Target, the ribonuclease VapC: MFLDTSAVIELFLGTEKGKRVLESIKEEEAFISIITYAEVAMWCKREGKDFEIWRENVEKITSVVDLDPQIAYDAANITFEAKQKDKSFGIIDGIILASARSVNQRLITKDKHFEGFSDVVIL

Starting antibody Fv: VH: QVQLQQSGAEVKKPGESLKISCEASGYSFTDYWIGWVRQMPGKGLEWMGIIYPGNSDTRYSPPFQGQVTITADRSITTAYLEWSSLKASDTAMYYCAREGPFLAPFSLDPWGQGTLVTVSS VL: DIQMTQSPDSLAVSLGERATINCESSQTLKNKGIDLIELAWYQQKPGQPPKLLISWASTRISGVPDRFSGSGSGTSFTLTISSLQAEDVAVYYCQQSLKDIFTFGQGTRLEIK

The two are predicted to dock like this:
Amino acid sequence: MFLDTSAVIELFLGTEKGKRVLESIKEEEAFISIITYAEVAMWCKREGKDFEIWRENVEKITSVVDLDPQIAYDAANITFEAKQKDKSFGIIDGIILASARSVNQRLITKDKHFEGFSDVVIL
Amino acid sequence: QVQLQQSGAEVKKPGESLKISCEASGYSFTDYWIGWVRQMPGKGLEWMGIIYPGNSDTRYSPPFQGQVTITADRSITTAYLEWSSLKASDTAMYYCAREGPFLAPFSLDPWGQGTLVTVSS
Amino acid sequence: DIQMTQSPDSLAVSLGERATINCESSQTLKNKGIDLIELAWYQQKPGQPPKLLISWASTRISGVPDRFSGSGSGTSFTLTISSLQAEDVAVYYCQQSLKDIFTFGQGTRLEIK
Repeated sequence: MFLDTSAVIELFLGTEKGKRVLESIKEEEAFISIITYAEVAMWCKREGKDFEIWRENVEKITSVVDLDPQIAYDAANITFEAKQKDKSFGIIDGIILASARSVNQRLITKDKHFEGFSDVVIL
Repeated sequence: QVQLQQSGAEVKKPGESLKISCEASGYSFTDYWIGWVRQMPGKGLEWMGIIYPGNSDTRYSPPFQGQVTITADRSITTAYLEWSSLKASDTAMYYCAREGPFLAPFSLDPWGQGTLVTVSS
Repeated sequence: DIQMTQSPDSLAVSLGERATINCESSQTLKNKGIDLIELAWYQQKPGQPPKLLISWASTRISGVPDRFSGSGSGTSFTLTISSLQAEDVAVYYCQQSLKDIFTFGQGTRLEIK
């Protein structure tokens, strides 16, 4: 499975949705985008959380997918198409979904912007 | 600040009912499990059960199944532990604790201050 | 059900020396495909509620001194205090949470020699 930032935050807050994510991680490999590091770092600054403690724990249970030119191009295609239906769908959303597809994984998210994609599971 | 504030100490007789409370603040009450732990005088910690206030899903440790009732009231962010008929063996300290804090998703943090329940003739 | 057994039941250690507390589970706490273990350590000082020290067998909670460390895997786990301080006098509990059932060890009383 591929986790976006919203799913990763639920996991480390230990919410009910986070528990469901962790039970799934016990059964299959989990991936995150390198972009999730930036988003969680911003979240930590806003919420007064320690980013290094988060990073140490997430690296024990996930594999990172780096951004490369092919993922960037695929993200642009996804974002352009998705904006025809939802103008709030952003390039970061496109990068996340393109990254998930690059490793042939379904995307796990709380973000309803991803409704309508067959390879996305909404928490 | 995440806080769990428990109701005050109770002195009861065998056969009486009792409901003790744990008021939560500083977090989204419906998003986290909250549970109860018993500590008999001079003894260790015993997990009694846990509730998810978001949907009232409740789980009990086998020795406590049918012995106590765990409930929650979302409107006042409060969890409860209730006995219909107390026994002298219910004399103990009772703690509430939240499950799933940041970086400890299967641990209990924070804990309430405890409620001492004394059941005597 | 998973039973948790601590050893010793009590120990006395001189100030500045190493204290070692063991916890053994009746079955493996290892998850499939992940080497992360649903095991926690708690400290309870007299007259106080328990305080979480370690999660995931080895992850120290924020604000816990670095003299506390956790280790182990499978069925055998250890809490180590590398240099005992006076404020470390307490009862220590291990706890497992595999399959959403919480089980505590019986506790280990730590005293200054």

The site was mostly helical, with hydrophobic residues such as F12, L22, W54 and I61 among charged ones such as E16, K19, K26 and K60. Residues without a heavy-chain or light-chain label belong to VapC, and numbering is sequential along each chain. All structures and binding effects were computed, not measured, and may be mistaken.

The starting antibody, the first working design, had no reliable pose, so its contacts were unknown. Design 1 combined heavy-chain Y52->N/F102->A with light-chain T59->Y. Predicted affinity decreased. The pose remained uncertain, leaving no contacts to explain why.

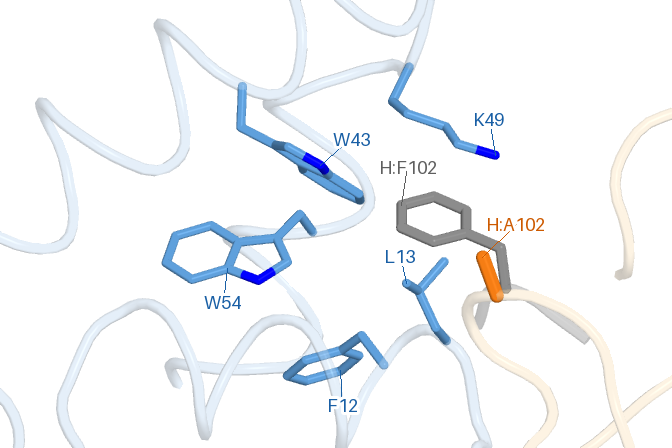
Heavy-chain F102->A is shown with the old side chain in gray, the new in orange, and target residues including F12, W43 and K49 in blue. Each close-up shows one of several predicted models, with close polar atoms joined by dashes; the discussion ignores those that don't recur across predictions.

Design 2 made heavy-chain Y32->L/F102->L, again at positions with unknown partners. It was disfavored by the calculation and likewise gave no pose to interpret.

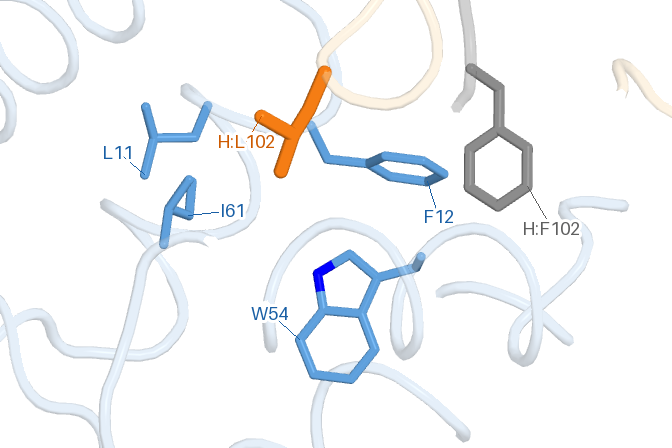
Heavy-chain F102->L appears with L11, F12, W54 and I61, the old binder overlaid on the new pose.

Design 3 carried only heavy-chain Y52->L, in the still unplaced antibody. Predicted affinity increased greatly, and this became the working design. A credible pose emerged, with the leucine against E16. The smaller side chain may have let the neighboring loops settle onto the target.

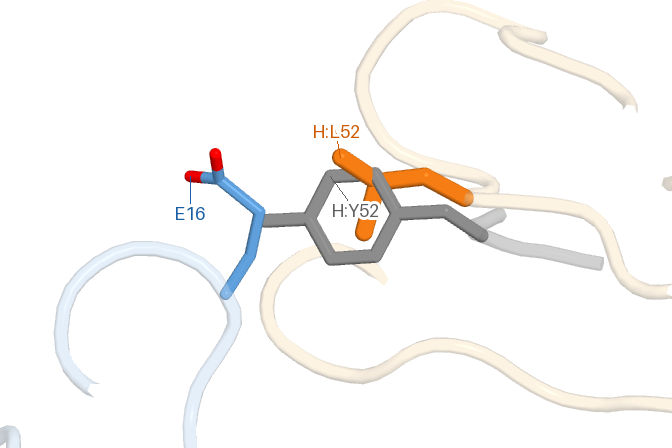
Heavy-chain Y52->L is shown beside E16.

Design 4 made heavy-chain F102->R/L103->R/P105->F in CDR-H3. The phenylalanine had rested on F12, W43 and K49, and the proline on L22. The leucine had touched F12, I53 and N57, with a backbone hydrogen bond to F12. The predicted loss was large. No dependable pose survived, perhaps because arginines suited this largely hydrophobic patch poorly.

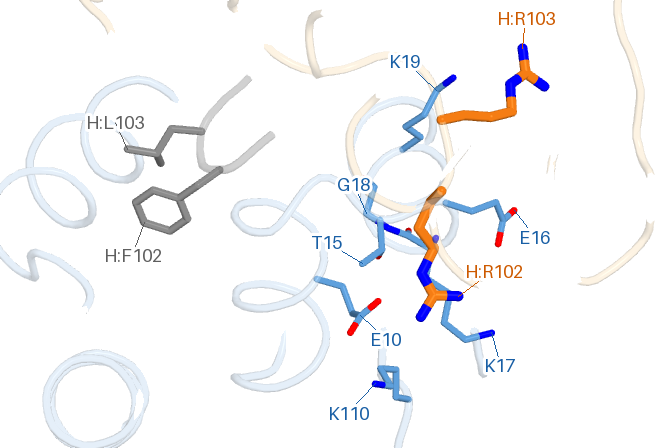
Heavy-chain F102->R/L103->R is overlaid on the earlier pose, with target residues including E10, E16 and K19.

Design 5 paired heavy-chain P101->N with light-chain G33->N. The CDR-H3 proline had only grazed F12, L13 and G14, while the CDR-L1 glycine had shared a backbone hydrogen bond with K26. The modelled interface improved greatly, and both mutations were kept. Heavy-chain N101 bonded backbone to backbone with L13, plausibly using the amide hydrogen that proline lacks. Light-chain N33 lay against K26 and bonded to its backbone, and light-chain D35 gained a backbone bond to K60. Either mutation could have driven the gain.

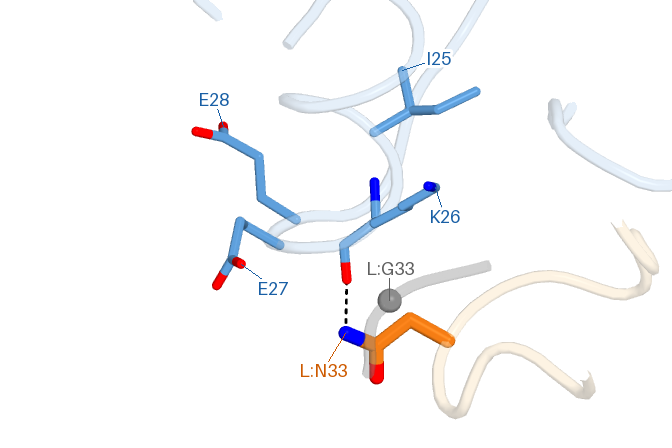
Light-chain G33->N is shown with I25, K26, E27 and E28.

Design 6 made light-chain L36->I at a CDR-L1 position that had touched L22. Predicted affinity was essentially unchanged, and the leucine stayed. Isoleucine leaned on K60 and I61 instead, apparently an even trade.

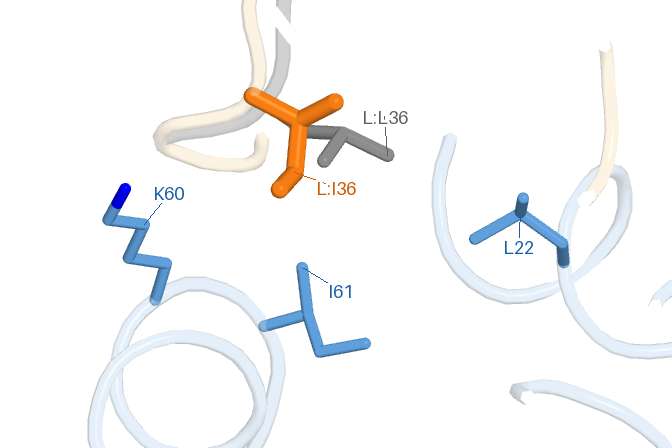
Light-chain L36->I appears with L22, K60 and I61.

Design 7 joined heavy-chain F102->I, removing the ring that met F12, W43 and K49, to light-chain K99->N, at a CDR-L3 position with no consistent partner. It was predicted to bind much more weakly. Isoleucine contacted L11 and F12, and heavy-chain N101 and L103 lost their backbone bonds to the target, suggesting that CDR-H3 had shifted.

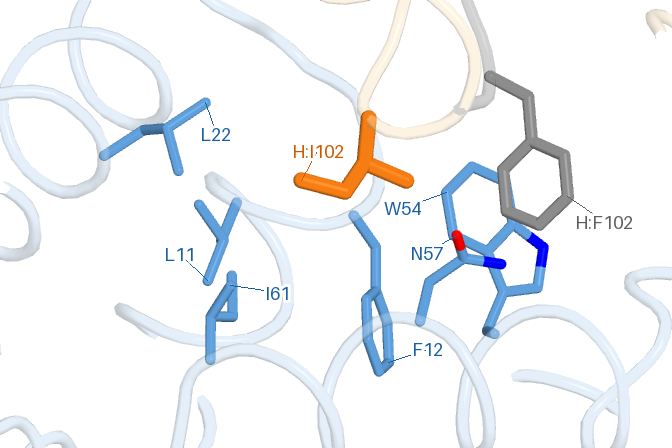
Heavy-chain F102->I is drawn with L11, F12 and W54, the old binder overlaid on the new pose.

Design 8 combined heavy-chain F102->I/L103->V with light-chain D100->N. The heavy-chain pair had covered the patch around F12, W43 and W54, while the CDR-L3 aspartate had sat near the similarly charged E23. The calculation strongly disfavored it. Isoleucine took over the backbone bond to F12, valine scarcely reached I53 and N57, and heavy-chain N101 lost its bond to L13. Any relief of charge repulsion was apparently outweighed.

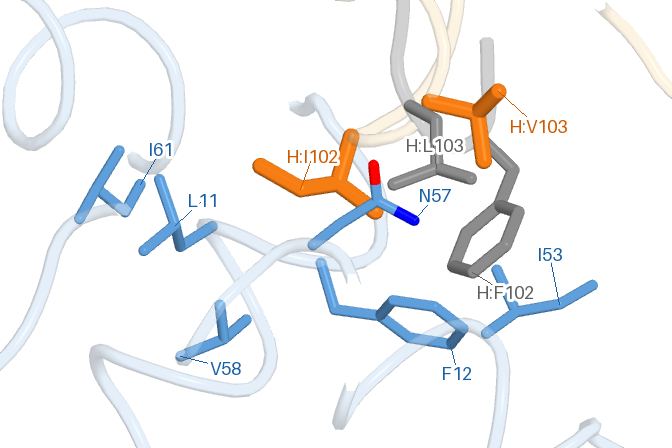
Heavy-chain F102->I/L103->V appears with L11, F12, I53 and N57, the old binder overlaid on the new pose.

Design 9 made heavy-chain F102->I alone, replacing the same ring against F12, W43 and K49. Predicted affinity decreased sharply. The side chain again lay on L11 and F12, and heavy-chain N101 and L103 lost their backbone bonds. This mutation could therefore account for much of the previous two losses. A short, branched side chain probably could not span the surface that the ring had covered.

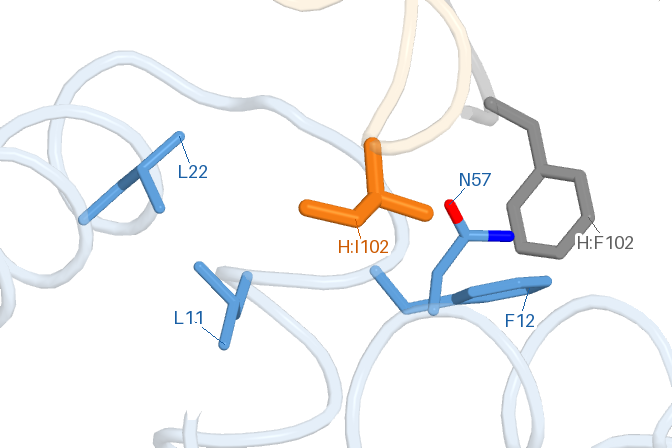
Heavy-chain F102->I is shown with L11, F12, L22 and N57, the old binder overlaid on the new pose.

Design 10 combined heavy-chain F102->Y/F106->Y with light-chain L98->K. The first ring had met F12, W43 and K49, the second K19 and L22, and the CDR-L3 leucine had brushed K26. It was predicted to bind more tightly and became the working design. Both tyrosines kept their packing and added hydrogen bonds, heavy-chain Y102 to the D50 backbone and heavy-chain Y106 to E23. The lysine found no lasting partner, and light-chain E38 no longer sat close to the negative E23. The hydroxyls plausibly helped, although no mutation was isolated.

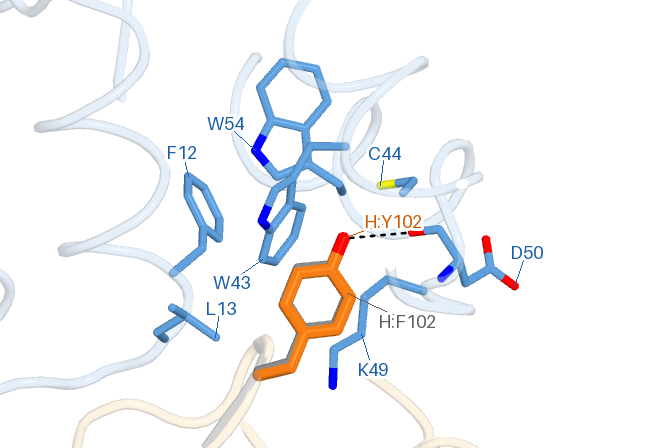
Heavy-chain F102->Y appears with target residues including F12, W43, K49 and D50.

Design 11 made heavy-chain Y102->L/L103->F and light-chain D35->S. The tyrosine had engaged F12, W43, K49 and D50, the leucine F12, I53 and W54, and the aspartate K60. The modelled interface deteriorated. Phenylalanine and serine largely preserved their predecessors' contacts, but the new leucine reached only W54, and heavy-chain N101 lost its bond to L13. Removing the tyrosine ring seemed the likeliest cause.

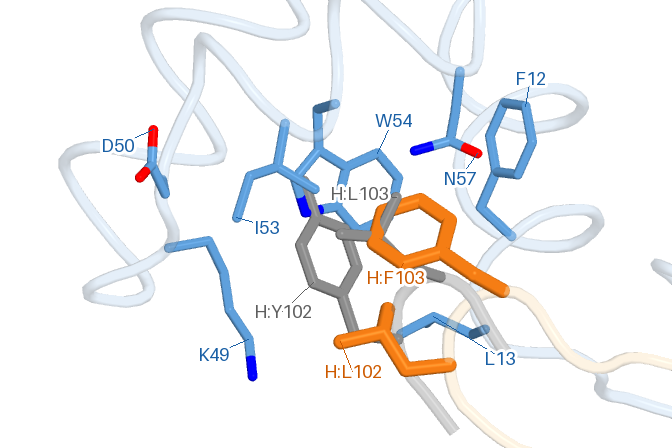
Heavy-chain Y102->L/L103->F is shown with F12, K49, D50, I53 and W54.

Design 12 joined heavy-chain P105->I to light-chain N31->S/D35->N. The proline had touched L22 and bonded through its backbone to K19, the asparagine had touched K26, and the aspartate had held K60. The result was a predicted loss. Isoleucine packed more widely, reaching L11, G14 and G18, and serine stayed on K26. However, backbone bonds involving K19, L13, D50 and K60 disappeared, which may have cost more than the extra packing returned.

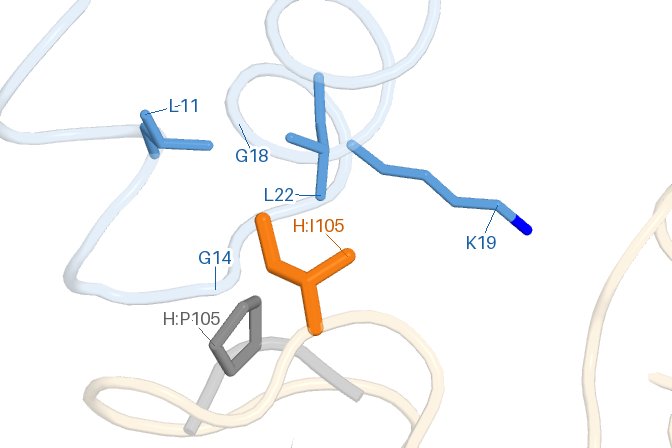
Heavy-chain P105->I is drawn with L11, G14, G18, K19 and L22.

Design 13 combined heavy-chain E99->I/N101->L with light-chain R60->W. The glutamate had formed a salt bridge with K19, the asparagine had bonded to L13, and the CDR-L2 arginine had skimmed I53. Predicted affinity decreased greatly. Isoleucine kept only a backbone bond to K19, leucine made glancing contacts, and tryptophan had no stable partner. Losing the charge pair and the L13 bond probably mattered, though their effects could not be separated.

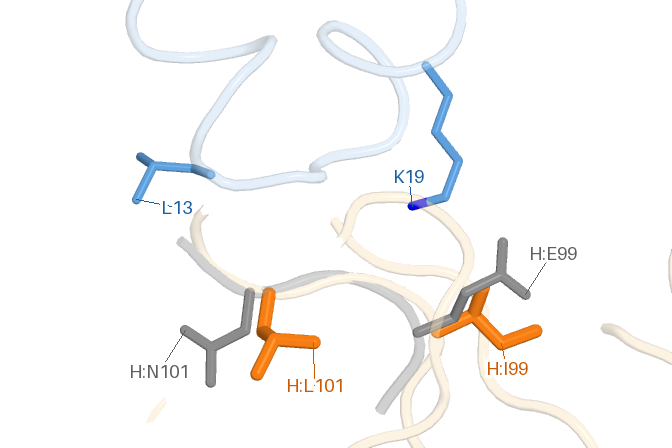
Heavy-chain E99->I/N101->L appears with L13 and K19.

Design 14 made heavy-chain Y106->N, replacing a residue that had lain on K19 and L22 and bonded to E23. The calculation showed no clear preference, so tyrosine was retained. Asparagine hydrogen-bonded to K19, perhaps offsetting the lost contacts, which included backbone bonds to that lysine. Neither the ring nor its E23 bond appeared essential.

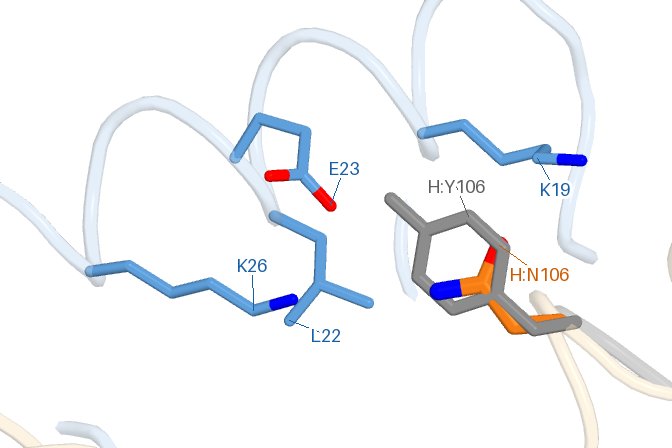
Heavy-chain Y106->N is shown with K19, L22, E23 and K26.

Design 15 made light-chain I34->L/D35->M/W56->I. The isoleucine had nestled against I25, K26 and I61, the aspartate had bonded to K60, and the CDR-L2 tryptophan had covered F12 and N57. The modelled interface deteriorated severely. The new leucine and isoleucine lost steady contact, while methionine touched K60 and I61 without the backbone bond. Shape and size apparently mattered beyond hydrophobicity alone.

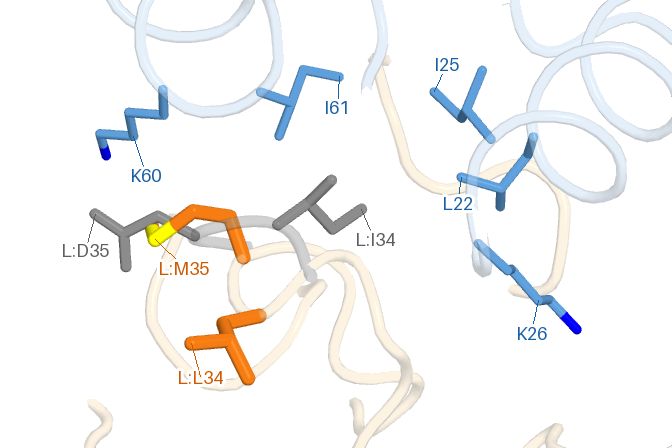
Light-chain I34->L/D35->M appears with I25, K26, K60 and I61.

Design 10 was the best overall, with a confident pose and a large predicted gain over the start. It carried heavy-chain Y52->L/P101->N/F102->Y/F106->Y and light-chain G33->N/L98->K.

Its sequence: VH: QVQLQQSGAEVKKPGESLKISCEASGYSFTDYWIGWVRQMPGKGLEWMGIILPGNSDTRYSPPFQGQVTITADRSITTAYLEWSSLKASDTAMYYCAREGNYLAPYSLDPWGQGTLVTVSS VL: DIQMTQSPDSLAVSLGERATINCESSQTLKNKNIDLIELAWYQQKPGQPPKLLISWASTRISGVPDRFSGSGSGTSFTLTISSLQAEDVAVYYCQQSKKDIFTFGQGTRLEIK

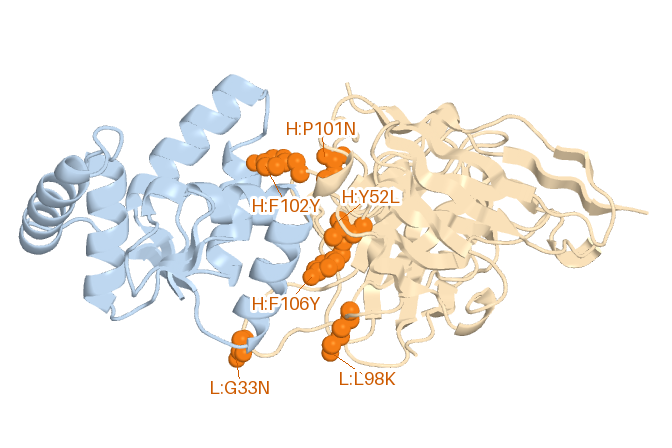
The final complex is shown with VapC in pale blue, the antibody in pale orange, and side chains that differ from the start as orange spheres.

The predictions favored a CDR-H3 anchored around F12. That meant an aromatic ring at heavy-chain 102 reaching W43 and K49, a hydrophobic residue such as leucine at heavy-chain 103, and backbone bonds to F12 and L13, the latter from heavy-chain N101. They also favored leucine over tyrosine at heavy-chain 52, beside E16. On less direct evidence, they supported an acidic heavy-chain 99 facing K19, heavy-chain P105 on L22, light-chain W56 on F12, and light-chain N33, I34 and D35 spanning K26 to K60. Heavy-chain 106 and light-chain 36 tolerated the alternatives tried. The calculation most clearly disfavored an aliphatic residue at heavy-chain 102, along with combinations that put arginines into the hydrophobic patch, removed the K19 salt bridge, or traded backbone hydrogen bonds for more packing.